Side-chain replacements in a minibinder against protease inhibitor SIL-V1/SIL-V4

Our target is protease inhibitor SIL-V1/SIL-V4 from Streptomyces netropsis.

Target sequence: SLFAPSALVLTVGEGESAADSGVQRAVTLTCTPKASGTHPAARAACDQLRAVDGDFKALVTTKSDRVCTKEYRPIVITAEGVWDGHRVSYEHKFANPCMASDGKGVVFEF

Starting binder: DKEIFVQVYKAMTPEERKQFYRRIIRGAEGVSVPFLRRMVEVFEQLLAEGDPSIDEEERRLLREDLARLRENLAKAERRAAQ

Backbone model:
């Protein structure tokens, strides 16, 4: 192959961790050779990931200037697959859906 | 697109495969029909290929997981038809 694959399964669910959460939403996202998959905004998601060269930590912010409730209802996001040919296994927990909506970007809006 | 995800599966370790797909199977009611159909197709292809790197115990687990995915898909299709 003349290209390294970028293809991920992305999930959002409630729980404390990937291992201890039920998946509420899931999509496939393929970014090579072109954006595709079940993600409703696959091109935008792939563009965002390309801008950070697949670095999910750089993509996902833990800081927000939005005022959120103090409810503790944790949301876990995960990405599993390959980016530019390298294995990706990423998870991140937000304290509640309000914090998640501000921090996860278009990649996890599905 | 199915073929890429078959290769992603093959690139995982056996333990990564078990943890990853078990999470997907546990997630039932919010997971869409198109996603479930894609996962069913991926598992069907994995079983049909007969890849020697996938041993008989793993094939047994894949068949169990496929059965669960098919049941989840049927439930999702019934909800969508209402």
């Amino acid at each position: 192959s003349l290209f390294a694959p970028s293809a991920l399964v992305l999930t959002v669910g409630e729980g404390e961790s990937a291992a201890d959460s039920g998946v509420q939403r899931a999509v496939t996202l393929t970014c090579t050779p072109k954006a595709s998959g079940t993600h409703p905004a696959a091109r935008a998601a792939c563009d965002q990931l390309r801008a950070v060269d697949g670095d999910f930590k750089a993509l996902v912010t833990t800081k927000s200037d939005r005022v959120c409730t103090k409810e503790y209802r944790p949301i876990v996001i995960t990405a599993e697959g390959v980016w530019d040919g390298h294995r990706v296994s990423y998870e991140h927990k937000f304290a509640n859906p309000c914090m998640a909506s501000d921090g996860k970007g278009v990649v996890f809006e599905f | 697109d199915k073929e890429i995800f078959v290769q992603v599966y093959k690139a995982m370790t056996p333990e990564e495969r078990k943890q990853f797909y078990r999470r997907i199977i546990r997630g039932a009611e919010g997971v869409s029909v198109p996603f479930l159909r894609r996962m069913v197709e991926v598992f069907e292809q994995l079983l049909a290929e007969g890849d020697p790197s996938i041993d008989e115990e793993e094939r047994r687990l894949l068949r169990e997981d496929l059965a669960r995915l098919r049941e989840n898909l049927a439930k999702a299709e019934r909800r969508a038809a209402q």

All structures and effects here come from a structural model, so they are plausible predictions that no measurement has confirmed.

We begin with glutamine in place of the binder's Asp1, leucine in place of Phe5, and tryptophan in place of both Ala11 and Arg23. The modelled interface deteriorates, so the start remains our reference, the best design so far. Gln1 loses a hydrogen bond to target Thr30, and Leu5 misses target Leu8 and Val9. Both tryptophans find contacts, but Trp23 seems to displace binder Phe20 from target Val9 and Glu80.

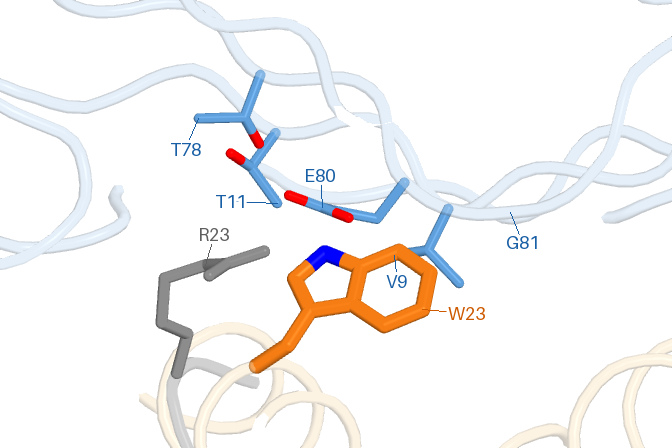
Tryptophan (orange) in place of Arg23 (gray, overlaid on the new pose), near target Val9 and Glu80 (blue). Throughout, dashed lines are the polar contacts of just the one model drawn; the discussion ignores those that don't recur across predictions.

Next comes tyrosine in place of Phe5, with isoleucine in place of Ala11. The predicted effect is positive, and this becomes the reference. Tyrosine keeps the ring's packing and adds hydrogen bonds to the target at Thr30 and the backbone of Leu8 and Leu29. Its hydroxyl plausibly helps, but so may Ile11, which rests against target Arg87.

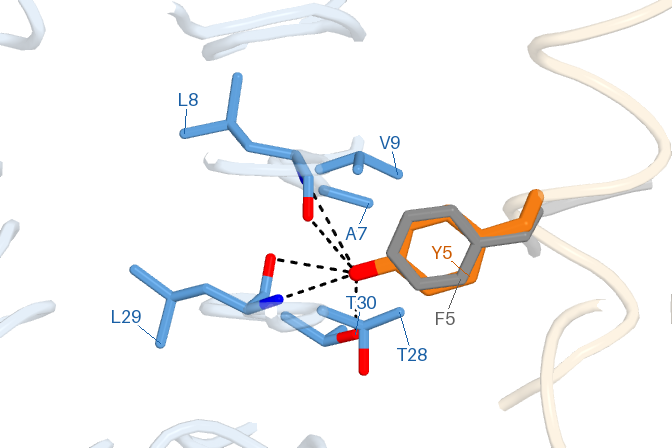
Tyrosine in place of Phe5, with target Leu8, Leu29 and Thr30.

Now take valine in place of Ile4 and asparagine in place of Val31. The calculation is indifferent, so the reference stays. The binder shifts, position 4 moves from target Ala7 to Thr28, and Asn31 hydrogen-bonds to the backbone of target Val23 and Gln24. Binder Tyr5 trades its backbone bond at target Leu8 for one at Ala26. These exchanges may cancel.

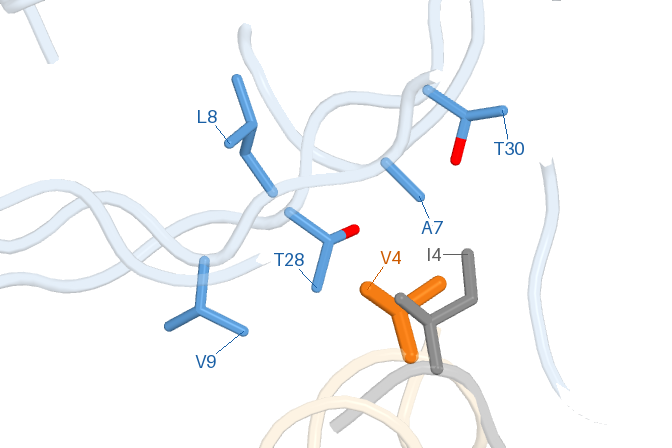
Valine in place of Ile4, overlaid near target Ala7 and Thr28.

Another design combines valine in place of Ile4, leucine in place of Ile11, alanine in place of Pro34 and glutamate in place of Lys75. The predicted effect is neutral, and none is kept. Val4 still meets target Ala7 and adds Pro5, while Leu11 gives up target Arg87. Binder positions 34 and 75 have little or no contact either way.

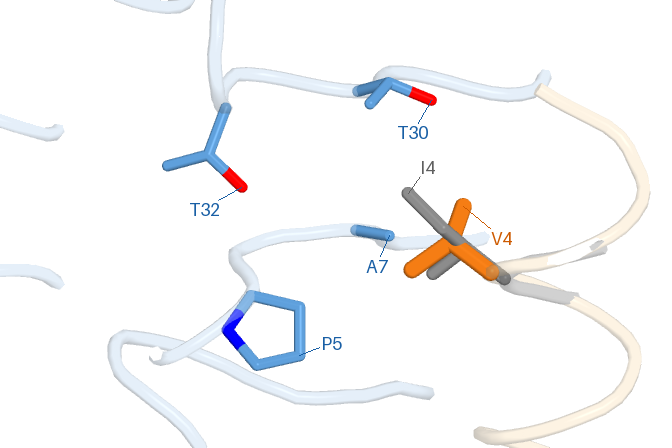
Valine in place of Ile4, beside target Pro5 and Ala7.

What about methionine in place of Gln7, with alanine in place of Ile11? The modelled interface improves, giving a new reference. Met7 only grazes target Ala7, and Ala11 exchanges packing on target Arg87 for a backbone hydrogen bond. The benefit may come from a shift that brings binder Val8 onto target Val9 and Glu80, and binder Ile4 onto target Thr28.

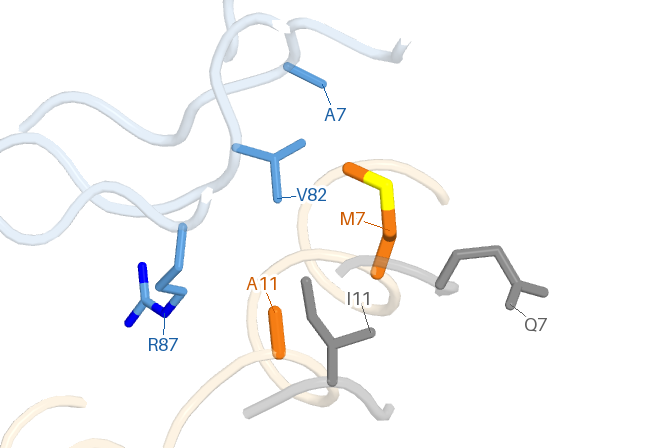
Alanine in place of Ile11 and methionine in place of Gln7, with target Ala7, Val82 and Arg87.

We then put asparagine in place of Val31 and threonine in place of Arg38. The calculation disfavors the pair. Asn31 swaps packing on target Val23 and Gln24 for bonds to their backbone, and neither side chain at 38 holds a steady contact. Losses elsewhere may matter, including hydrogen bonds to target Arg87 and Ala19.

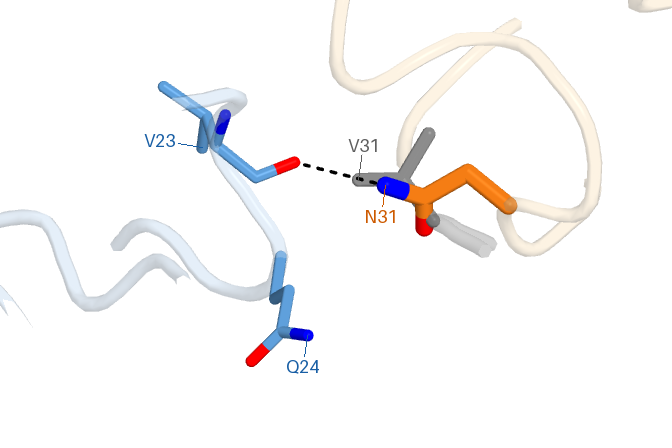
Asparagine in place of Val31, beside target Val23 and Gln24.

Consider arginine in place of Lys10 and glutamate in place of Arg38. The modelled interface deteriorates sharply. Arg10 makes no lasting contact with the target, while Glu38 gains packing and a hydrogen bond at target Thr28. The binder shifts, however, taking its Ile4 off that threonine and its Val8 off target Val9 and Glu80. The new polar contact may compete with that packing.

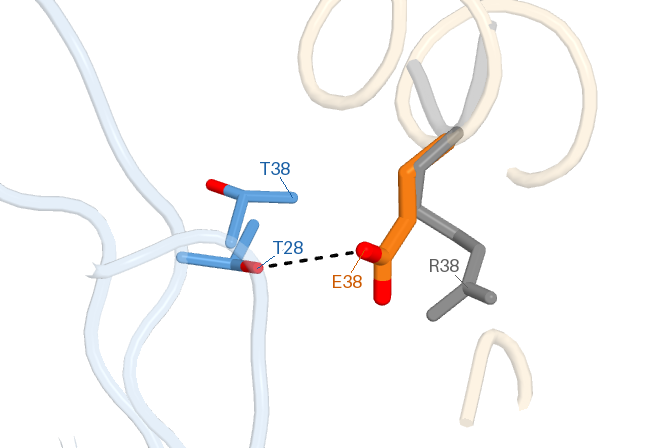
Glutamate in place of Arg38, overlaid near target Thr28 and Thr38.

With glutamine in place of Val31 and threonine in place of Arg38, the predicted effect is negative, and the reference is still unchanged. Gln31 bonds to the backbone of target Val23, but valine's packing goes, and binder Arg23 loses hydrogen bonds to target Thr11 and Ala18. Both disfavored designs with an amide side chain at 31 also carry threonine at 38, so we cannot blame position 31 alone.

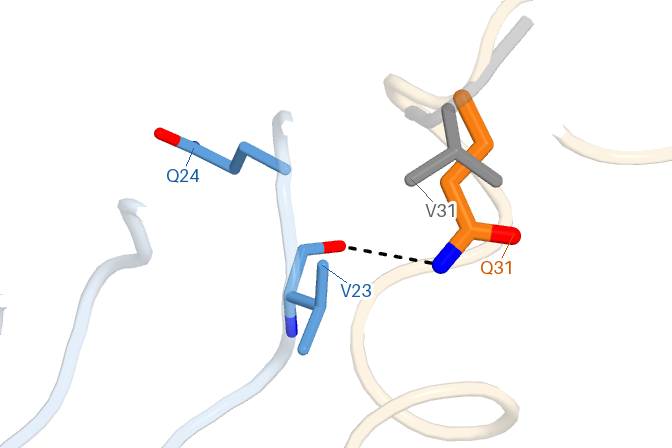
Glutamine in place of Val31, beside target Val23 and Gln24.

Methionine in place of Tyr5, with tyrosine in place of Gly27, is strongly disfavored. Met5 keeps target Thr28 but loses Val9, and the binder moves. Tyr27 lies against target Gly22 and Val23, yet that apparently cannot make up for the missing ring at position 5.

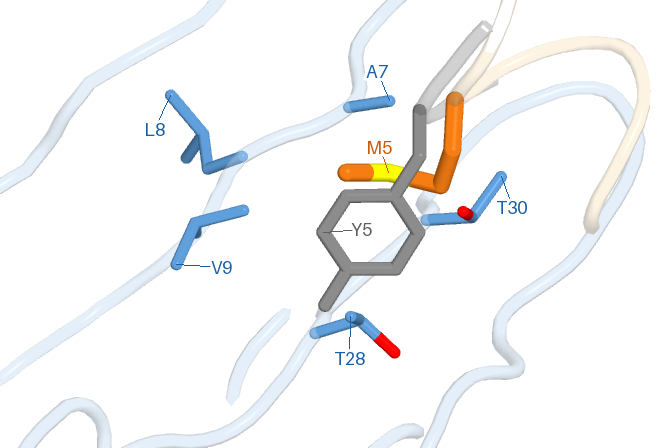
Methionine in place of Tyr5, overlaid near target Val9 and Thr28.

Now we have phenylalanine in place of Tyr5, glutamine in place of Ala11, threonine in place of Val31 and valine in place of Phe35. The predicted effect is strongly negative. Phe5 packs broadly, but Gln11 loses the bond to target Arg87, and both Thr31 and Val35 leave target Val23 as the binder shifts. Any of these could contribute.

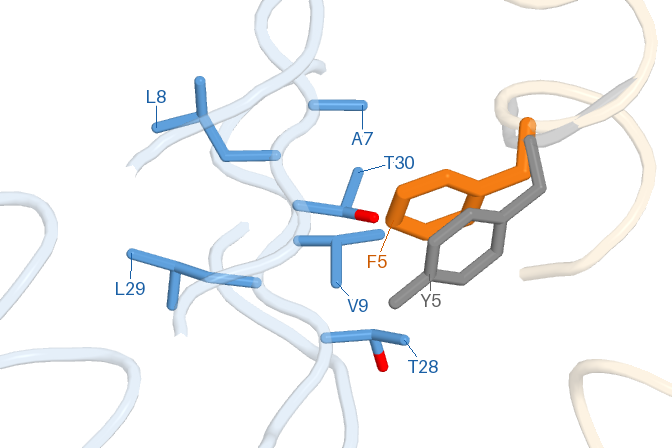
Phenylalanine in place of Tyr5, overlaid near target Ala7, Leu8, Val9 and Thr28.

The next design has valine in place of both Ile4 and Gln19, isoleucine in place of Ala11 and glutamate in place of Asn72. It is slightly favored and becomes the reference. Ile11 packs against target Gly81 and Arg87 while keeping the backbone bond. Val4 and Val19 each lose some contact, and Glu72 makes none. A shift also separates binder Glu16 from target Glu80, perhaps easing repulsion.

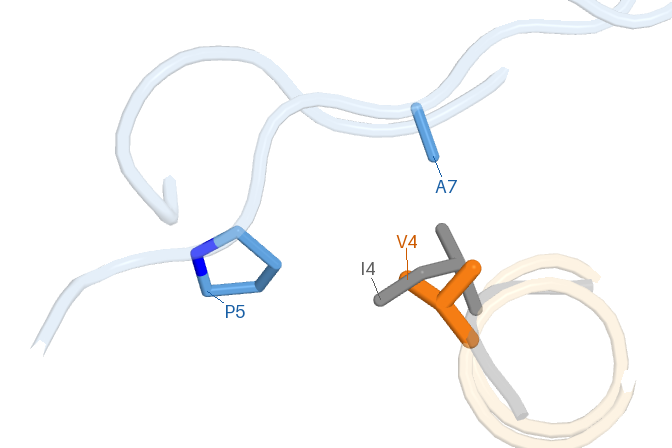
Valine in place of Ile4, overlaid near target Pro5 and Ala7.

With methionine in place of Asp1 and isoleucine in place of Met7, the modelled interface deteriorates greatly. In the reference, Met7 now lies against target Pro5 and Val82. Neither new residue holds a contact, and the binder shifts. Branched isoleucine may lack methionine's flexible reach.

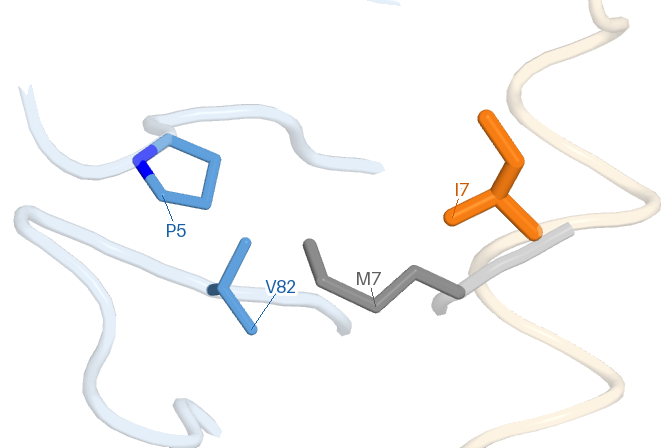
Isoleucine in place of Met7, with target Pro5 and Val82.

Take isoleucine in place of Val4, glutamate in place of Met7, aspartate in place of Gly30 and valine in place of Ile54. The calculation strongly disfavors them. Ile4 adds target Pro5 and Asp30 meets target Gln24, but Glu7 abandons methionine's nonpolar patch, which probably suits a charge poorly. Binder Ile11 also loses its bond to target Arg87.

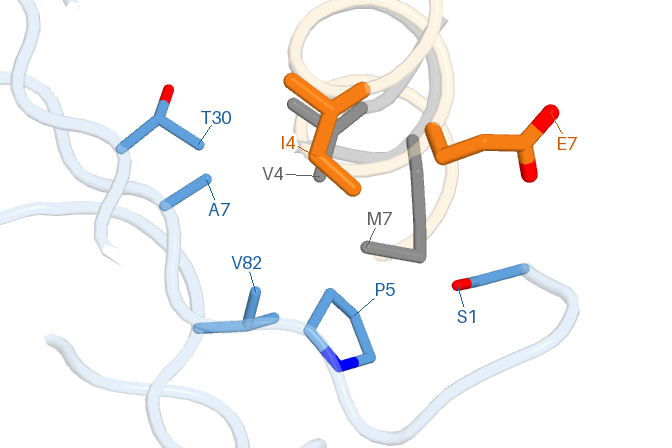
Isoleucine in place of Val4 and glutamate in place of Met7, with target Pro5, Ala7 and Val82.

Next is arginine in place of Tyr21, with phenylalanine in place of Met39. The predicted effect is slightly positive, making this the reference. Position 21 has no steady contact before or after. Where Met39 only brushes target Thr28, Phe39 settles against target Ala26, and the binder shifts so that its Tyr5 joins it there. This aromatic packing may explain the gain.

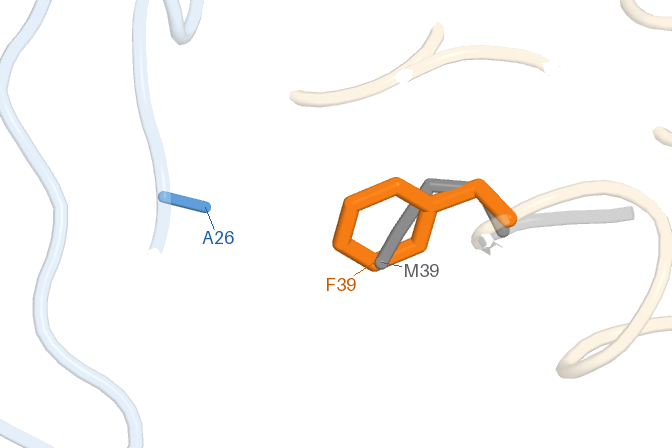
Phenylalanine in place of Met39, overlaid near target Ala26.

Threonine in place of Val4, with methionine in place of Arg38, leaves the modelled interface about as good, and the reference stands. Threonine, similar in shape to valine, keeps the contact with target Thr28, while binder position 38 remains unengaged.

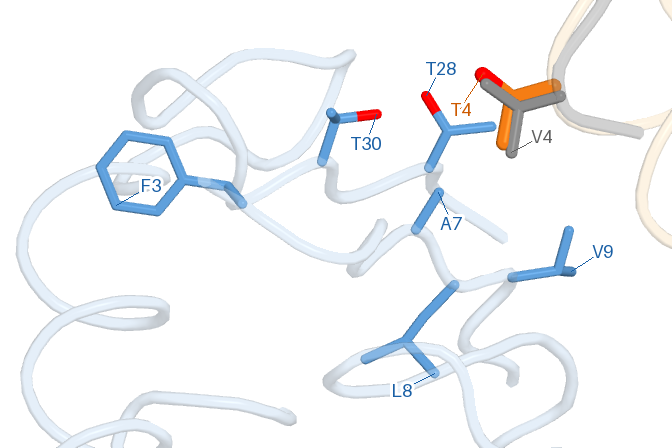
Threonine in place of Val4, near target Ala7 and Thr28.

The best design overall, strongly favored over the start by the calculation, therefore carries Val4, Tyr5, Met7, Ile11, Val19, Arg21, Phe39 and Glu72.

Its sequence: DKEVYVMVYKIMTPEERKVFRRRIIRGAEGVSVPFLRRFVEVFEQLLAEGDPSIDEEERRLLREDLARLREELAKAERRAAQ

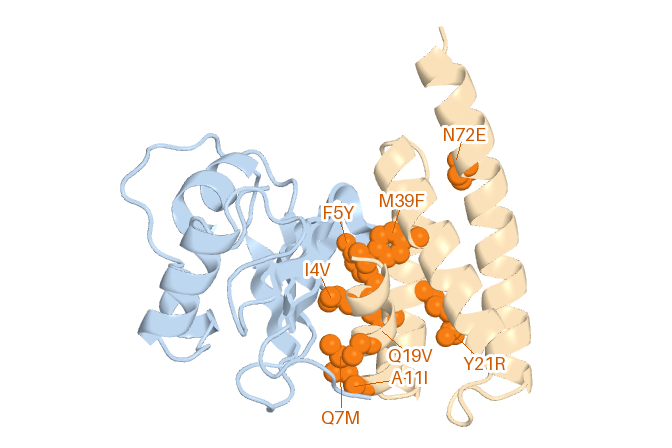
The final complex, with the target pale blue, the binder pale orange and side chains that differ from the start as orange spheres.

So what does this target want? No replacement is tested alone, so our answer is an inference. The predictions favor aromatic and nonpolar packing across the target's strands, with binder Tyr5 on target Val9, Ala26 and Thr28, supported by binder Val8, Val31, Phe35 and Phe39. Binder position 4 accepts isoleucine, valine or threonine, and position 11 suits isoleucine or alanine beside target Arg87. Methionine is favored at 7, although its contacts vary with the pose. Polar links come from binder Arg23, which hydrogen-bonds to target Thr11 and Ser21, and from binder Glu16 and Arg26, which form salt bridges with target Arg87 and Asp20 respectively.

The predictions disfavor designs that remove the binder's ring at 5 or 35, or that place isoleucine or glutamate at 7, tryptophan at 11 and 23, or glutamate or threonine at 38. Polar residues at 31 show no advantage, a reminder to weigh each new hydrogen bond against the packing lost around it.